Interviewer: Which surface does this nanobody cover on its target, a response regulatory domain-containing protein from Bacteroidota?

The target is: METIIVQDKDESILDVLTLALEQEGFEVISVNTCDEKKILELIDKQRPHAVMLDIRLSDQDCIEVCKMIKLKYPHLPVIALSCNSNVHEQYHEDGFDGYIQKPFDLDLLYKVIRKHISK

The starting nanobody is: EVQLVESGGGVVQPGGSLRLSCAASGFTISGYILYWYRQAAGIERELIASILPSGSTLYVDSVKGRFTISRDNSENTMYLQMNSLRAEDTGLYYCAAKSGYSDDGYDDDILYWGQGTLVTVSS

Backbone model:
């Protein structure tokens, strides 16, 4: 059973993401803050197969967390969740391995996650 | 003014059915994430079902196969069809809605709530 860390400050979105990913057969560890120390501790302890981070406009904290994850765990996929229409162009420069634009279909969510975990 | 008004709660025997409605005003539900939450006495409110703007539905295991969430955009109303009701389904049922389109870091994320409708499953 593959494990995913999911971060979003919005508890109602976390509820949906958790339920959607569990329904597809993943184990989910949810986090409501983009705190570098907490997320790195969870990665070290739980050894997830992927990390999903919610990226908001003006929220450089999660971009910096992504960079730190890639430095310490270069093979761990980190996927951006964003409402920003430019995420399809920006995610790679921000250090993410992939992206999902909100709002999203369940099919897209599962496809992106499985693509990155299988690699 | 944004409002969500639940209706359809009541007293029903185990094995029975109820259909809850959540009528929205002040916004159009088609672009929103819609939720049903349940709160049993002494327990925190828990998500039980959601319908996404795409029409995709999600259910917790305890209601999967028994409950069906749906929406009618022309009536601006969400529904929860509850079949094969059990005593543990007793509780206060809330609908909630959140915009699926928030494009900045300060924009909210406002979750709109109904006032709740009571479902009692008892013999």
């Amino acid at each position: 059973m593959e494990t995913i860390i999911v971060q979003d400050k919005d508890e109602s979105i976390l509820d949906v993401l958790t339920l959607a990913l569990e329904q597809e057969g993943f184990e989910v560890i949810s986090v409501n803050t983009c705190d570098e120390k907490k997320i790195l501790e969870l990665i070290d302890k739980q050894r997830p197969h992927a990390v999903m981070l919610d990226i908001r406009l003006s929220d450089q904290d999660c971009i910096e967390v992504c960079k730190m994850i890639k430095l310490k765990y270069p093979h761990l996929p980190v996927i951006a969740l964003s409402c920003n229409s430019n995420v399809h162009e920006q995610y790679h420069e921000d250090g993410f391995d992939g992206y999902i634009q909100k709002p999203f279909d369940l099919d897209l969510l599962y496809k992106v996650i499985r693509k990155h975990i299988s690699k | 003014e944004v409002q969500l008004v639940e209706s359809g709660g009541g007293v029903v025997q185990p094995g029975g059915s109820l259909r809850l409605s959540c009528a929205a005003s002040g916004f159009t539900i088609s672009g929103y994430i819609l939720y049903w939450y349940r709160q049993a006495a002494g327990i925190e409110r828990e998500l039980i079902a959601s319908i996404l703007p795409s029409g995709s539905t999600l259910y917790v295991d305890s209601v999967k196969g028994r409950f069906t969430i749906s929406r009618d955009n022309s009536e601006n109303t969400m529904y929860l069809q509850m079949n094969s009701l059990r005593a543990e389904d007793t509780g206060l049922y809330y609908c909630a809605a959140k915009s699926g389109y928030s494009d900045d870091g300060y924009d909210d994320d406002i979750l709109y709530w109904g006032q709740g409708t009571l479902v009692t499953v008892s013999s």

Designer: Mainly two helices and their neighbouring loops. Target Val16, Leu19, Ala20 and Leu106 form a hydrophobic patch under the nanobody's CDR2 loop, while CDR3 reaches target Asp10, Arg56 and Pro103. Numbering runs sequentially along each chain. All structures and binding effects here are computed, not measured.

Interviewer: Nanobody Ser50 grazes target Val16, and nanobody Leu58 lies across that whole patch. Is binding gained or reduced with Ser50→Ile and Leu58→Thr?

Designer: Greatly reduced, in the prediction, and no reliable pose emerges. Small, polar threonine probably covers the patch poorly, though either substitution could be responsible.

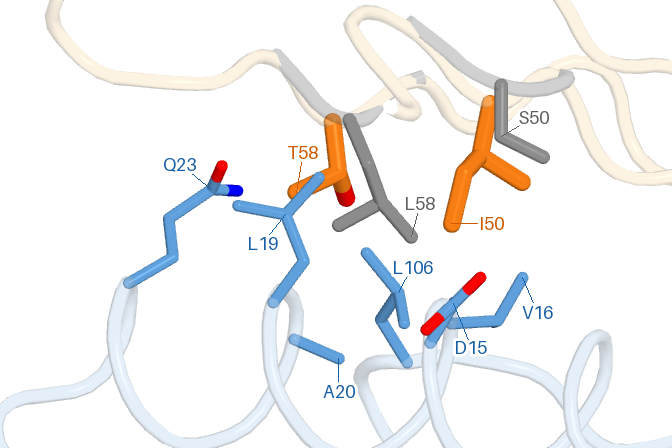
Ser50→Ile and Leu58→Thr near target Val16, Leu19 and Leu106, with old side chains gray, new ones orange and target residues blue. In every panel, a dashed line is a polar contact in that particular model; the text counts only contacts that most of the models share.

Interviewer: In CDR3, Tyr101 rests on target Pro103, and Asp104 on target Leu57. In what direction, if any, would Tyr101→Arg with Asp104→Gly move binding?

Designer: Sharply downward, as modelled, with no dependable placement. Losing a ring against proline may cost packing, and glycine may loosen the loop.

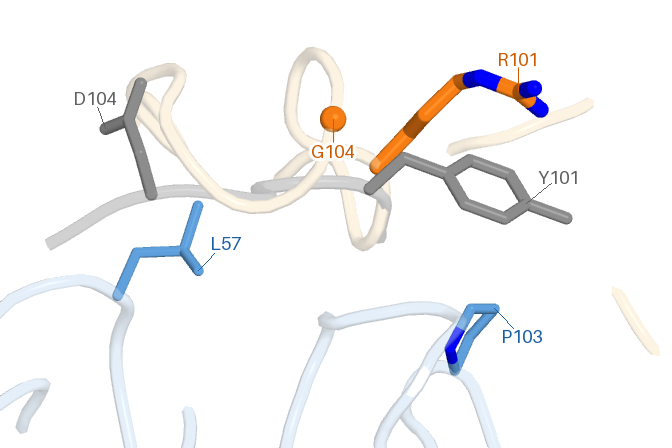
Tyr101→Arg and Asp104→Gly with target Leu57 and Pro103.

Interviewer: CDR3's Ser99 has no lasting target contact. Would you expect Ser99→Asn to destabilise the complex?

Designer: No, predicted stability stays about the same. Asparagine finds no steady partner either, although nanobody Asp103 now meets target Arg56 and Cys83. The starting design remains the current lead.

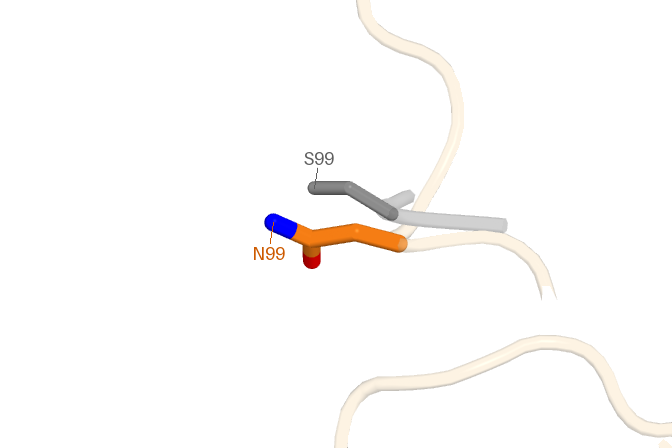
Ser99→Asn, with no target residue near enough to draw.

Interviewer: CDR2's Tyr59 brushes target Leu19 and Gln23. Tighter or looser binding after Tyr59→Asp, plus Tyr101→Phe against target Pro103?

Designer: Much looser, by prediction, and the pose is uncertain. Phenylalanine keeps the ring, so a new charge beside the hydrophobic patch is a plausible cause, but the lost hydroxyl could matter too.

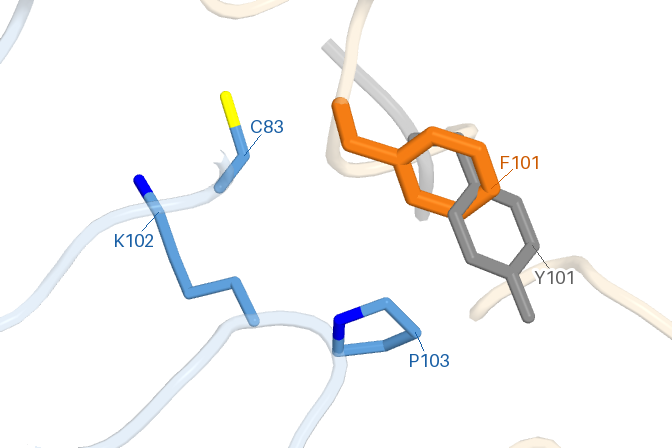
Tyr101→Phe beside target Cys83, Lys102 and Pro103.

Interviewer: In CDR3, Asp103 skims target Leu57, Cys83 and Ser85, while Leu111 leans on target Ser12. Do Asp103→Met and Leu111→Tyr compromise binding relative to the current lead?

Designer: Yes, they are predicted to, leaving no trustworthy pose. Tyrosine may be too bulky beside target Ser12, though I can't separate that from methionine's effect.

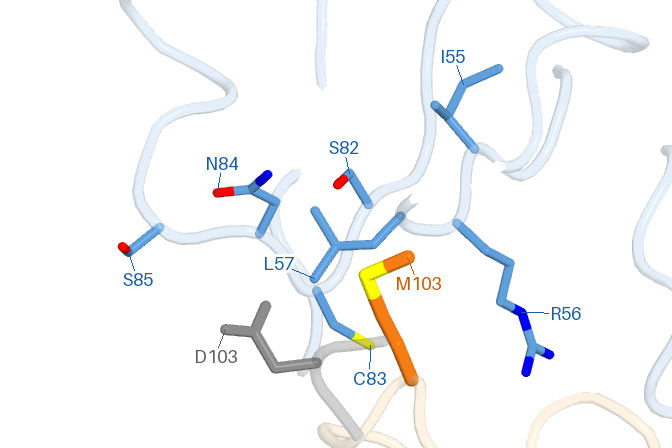
Asp103→Met near target Leu57, Cys83 and Ser85.

Interviewer: Is binding gained or reduced with Tyr101→Trp and Asp103→Trp, where the old residues touch target Pro103 and, faintly, the area around target Cys83?

Designer: Neither; computed binding is essentially unchanged, so the current lead stays. Trp101 spreads over target Ile13, Lys102, Pro103 and Phe104, and Trp103 meets target Cys83. Large rings apparently fit here, but extra contacts need not bring a benefit.

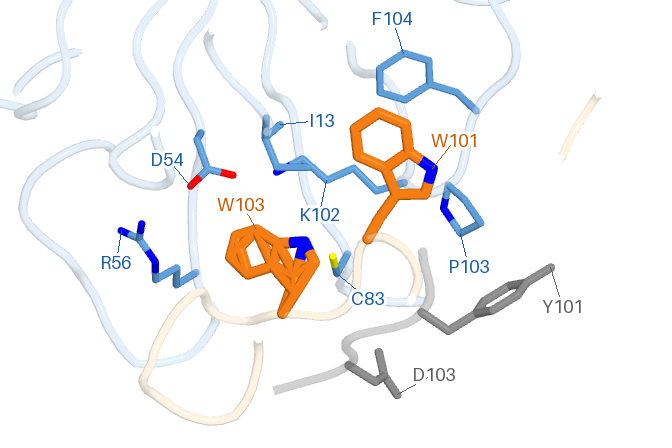
Tyr101→Trp and Asp103→Trp among target Ile13, Cys83, Pro103 and Phe104.

Interviewer: CDR2's Ser56 touches target Leu106, and CDR3's Asp104 touches target Leu57. Which way, if any, would Ser56→Ile with Asp104→Gln move binding?

Designer: Steeply downward, in the prediction, without a settled pose. Branched isoleucine may crowd its neighbour, or CDR3 may depend on that aspartate for its shape.

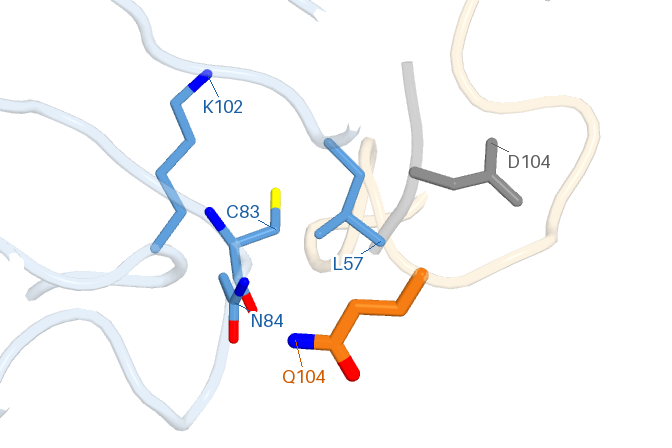
Asp104→Gln near target Leu57, Cys83 and Lys102.

Interviewer: Back at the hydrophobic patch, which nanobody Leu58 covers and Ser50 just reaches, would Ser50→Thr with Leu58→Ile destabilise the complex?

Designer: Yes, the modelled complex is likely destabilised, and its geometry is unclear. Both substitutions add branching next to the backbone, which suggests that shape matters here as well as hydrophobicity.

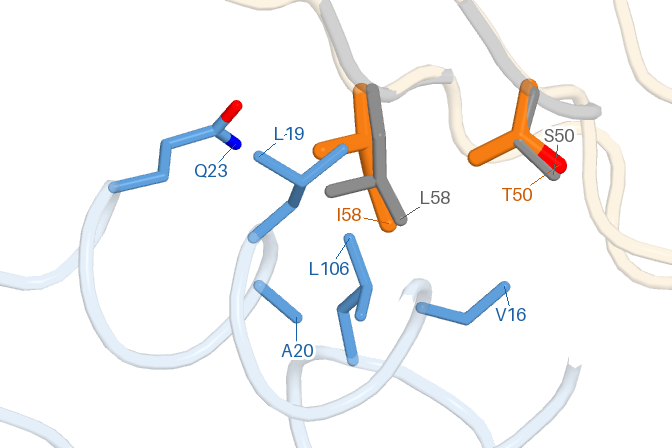
Ser50→Thr and Leu58→Ile with target Val16, Leu19, Ala20 and Leu106.

Interviewer: CDR3's Lys98 lies against target Asp10 and Ile13, forming a salt bridge with the aspartate. Tighter or looser after Lys98→Leu?

Designer: Looser, as computed, with no reliable pose. In this version of the loop, leucine seemingly can't make up for the lost charge pairing.

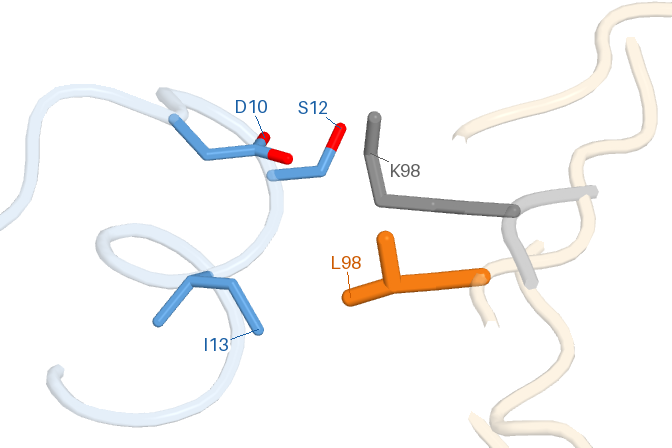
Lys98→Leu beside target Asp10, Ser12 and Ile13.

Interviewer: CDR1's Tyr35 hydrogen-bonds to target Ser12, both backbone and side chain, and touches target Val16. Does Tyr35→His compromise binding?

Designer: Yes, predicted binding suffers, and the placement becomes doubtful. Histidine is probably too short to reproduce those contacts.

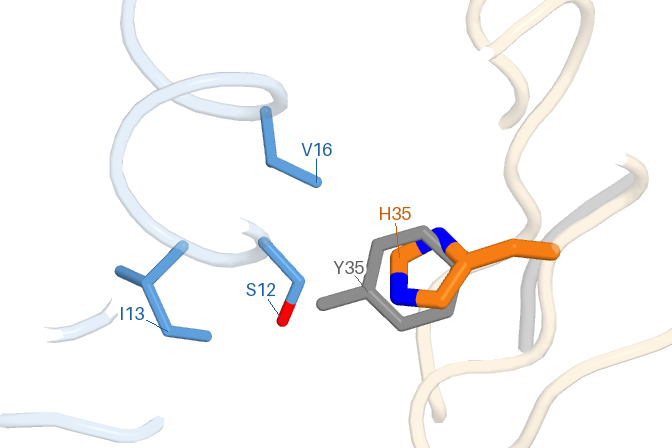
Tyr35→His beside target Ser12, Ile13 and Val16.

Interviewer: CDR3's Asp109 pairs with target Arg56 but sits near the like-charged target Asp10, the partner of nanobody Lys98. Is binding gained or reduced with Lys98→Leu and Asp109→Ser?

Designer: Heavily reduced, by prediction, with no clear pose. Giving up both salt bridges probably outweighs any relief from repulsion.

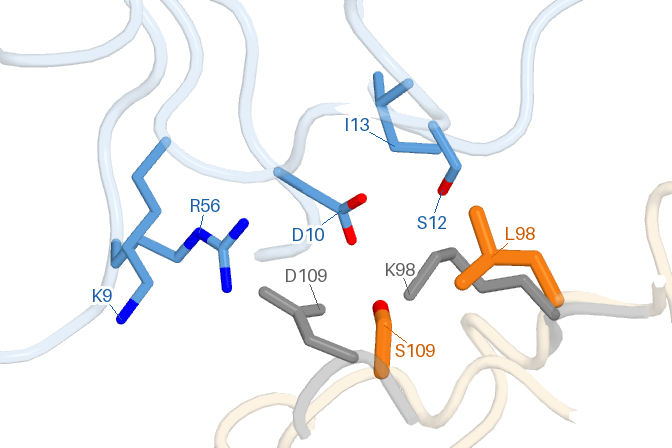
Lys98→Leu and Asp109→Ser with target Asp10, Ile13 and Arg56.

Interviewer: In CDR3, Gly100 scarcely reaches target Lys102 and Pro103, and Tyr106 has no steady partner. Where, if anywhere, would Gly100→Leu with Tyr106→Ser move binding?

Designer: Upward, as modelled, making this variant the current lead. Leu100 settles on target Pro103, which nanobody Tyr101 releases, while Ser106 makes no lasting contact. Leucine plausibly supplies packing that glycine cannot, though either substitution may contribute.

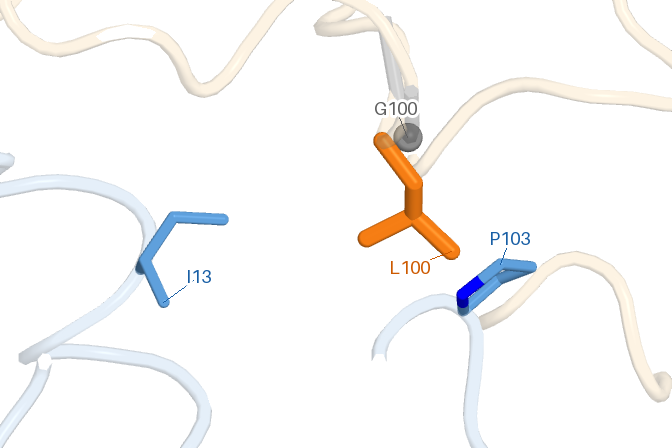
Gly100→Leu beside target Ile13 and Pro103.

Interviewer: Nanobody Ser99 still lacks a partner, and Asp108 grazes target Lys9. Would you expect Ser99→Asn with Asp108→Gln to destabilise the complex?

Designer: No, it is predicted to be stabilised, and both carry forward. Neither new residue holds the target steadily, though nanobody Leu58 regains contact with target Leu106. The contacts don't really explain the improvement.

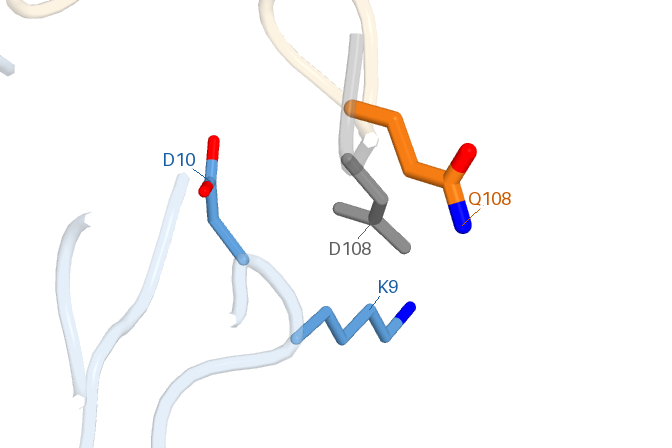
Asp108→Gln near target Lys9 and Asp10.

Interviewer: Nanobody Lys98 still bridges to target Asp10, while Tyr101 now lacks a steady contact. Tighter or looser after Lys98→Ser and Tyr101→Phe?

Designer: Far looser, as computed, with the pose unresolved. Serine offers neither lysine's charge nor its reach toward target Ile13, a likely cost, although phenylalanine may share the blame.

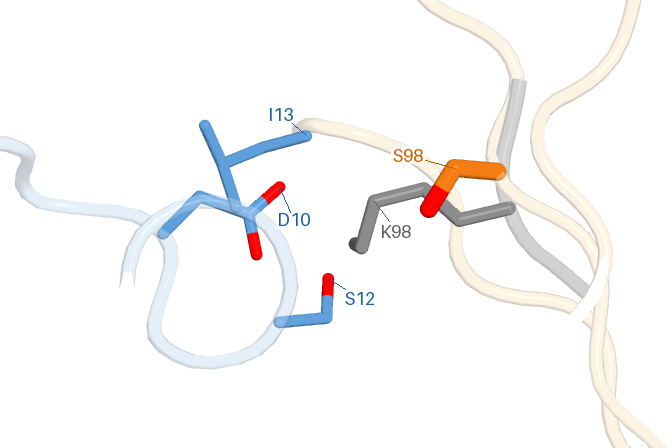
Lys98→Ser beside target Asp10, Ser12 and Ile13.

Interviewer: With that lysine still against target Asp10 and Ile13, does Lys98→Leu compromise binding relative to the current lead?

Designer: No, here it's a predicted improvement, and it is kept. Leu98 touches both residues without the salt bridge. Nanobody Pro53 gains target Pro103, Leu100 reaches target Cys83, and Asp107's backbone hydrogen-bonds to target Arg56, while Tyr35 loses its bond to the side chain of target Ser12. The same substitution hurts in the starting design, so the intervening CDR3 changes probably let the loop settle differently.

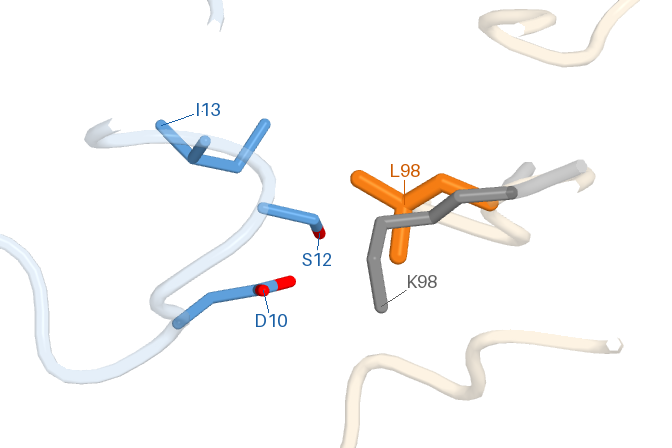
Lys98→Leu with target Asp10, Ser12 and Ile13.

Interviewer: CDR3's Gly105 lightly brushes target Leu57. Is binding gained or reduced with Gly105→Met?

Designer: Reduced, in the prediction, so glycine stays. Methionine finds no stable partner, and nanobody Leu111 loses target Ser12. The loop may need glycine's flexibility.

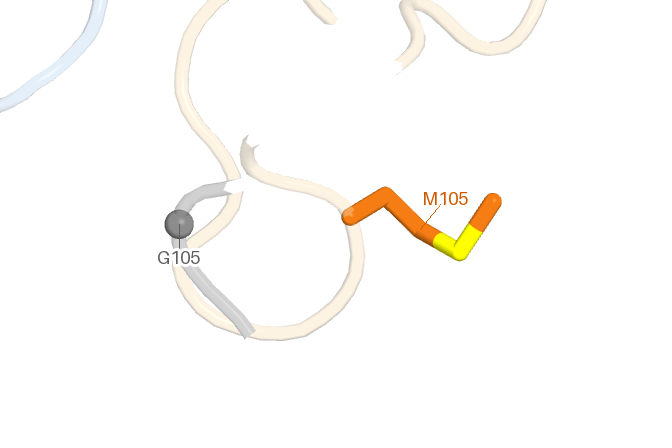
Gly105→Met, with no target residue near enough to draw.

Interviewer: Which design comes out best overall?

Designer: The one carrying Lys98→Leu, Ser99→Asn, Gly100→Leu, Tyr106→Ser and Asp108→Gln. Its predicted binding is far better than the starting design's, with moderate confidence in the interface.

Its sequence is: EVQLVESGGGVVQPGGSLRLSCAASGFTISGYILYWYRQAAGIERELIASILPSGSTLYVDSVKGRFTISRDNSENTMYLQMNSLRAEDTGLYYCAALNLYSDDGSDQDILYWGQGTLVTVSS

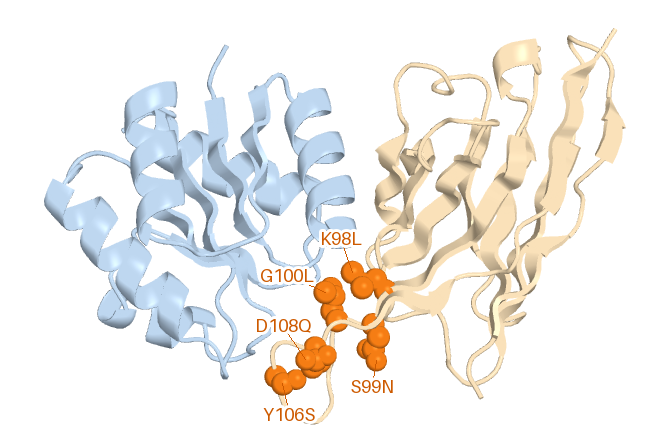
The whole final complex, target pale blue and nanobody pale orange, with substituted side chains as orange spheres.

Interviewer: What does this target want from a binder?

Designer: The predictions favor hydrophobic cover for the helices, with nanobody Leu47, Leu52, Leu58 and Val60 around target Leu19 and Leu106. Nearby, they favor hydroxyls: nanobody Tyr35, Tyr37 and Ser54 hydrogen-bond to target Ser12, Asp15 and Asp105, respectively.

In CDR3, they favor Leu100 against target Ile13, Cys83 and Pro103, and Leu98 only alongside the other loop changes. Acidic nanobody Asp107 and Asp109 pair with target Lys9 and Arg56.

They argue against histidine at nanobody position 35 and methionine at 105. Less certainly, since those substitutions come in pairs, they also discourage branching next to the backbone at 50, 56 and 58, serine at 98, and replacing Asp104 or Asp109.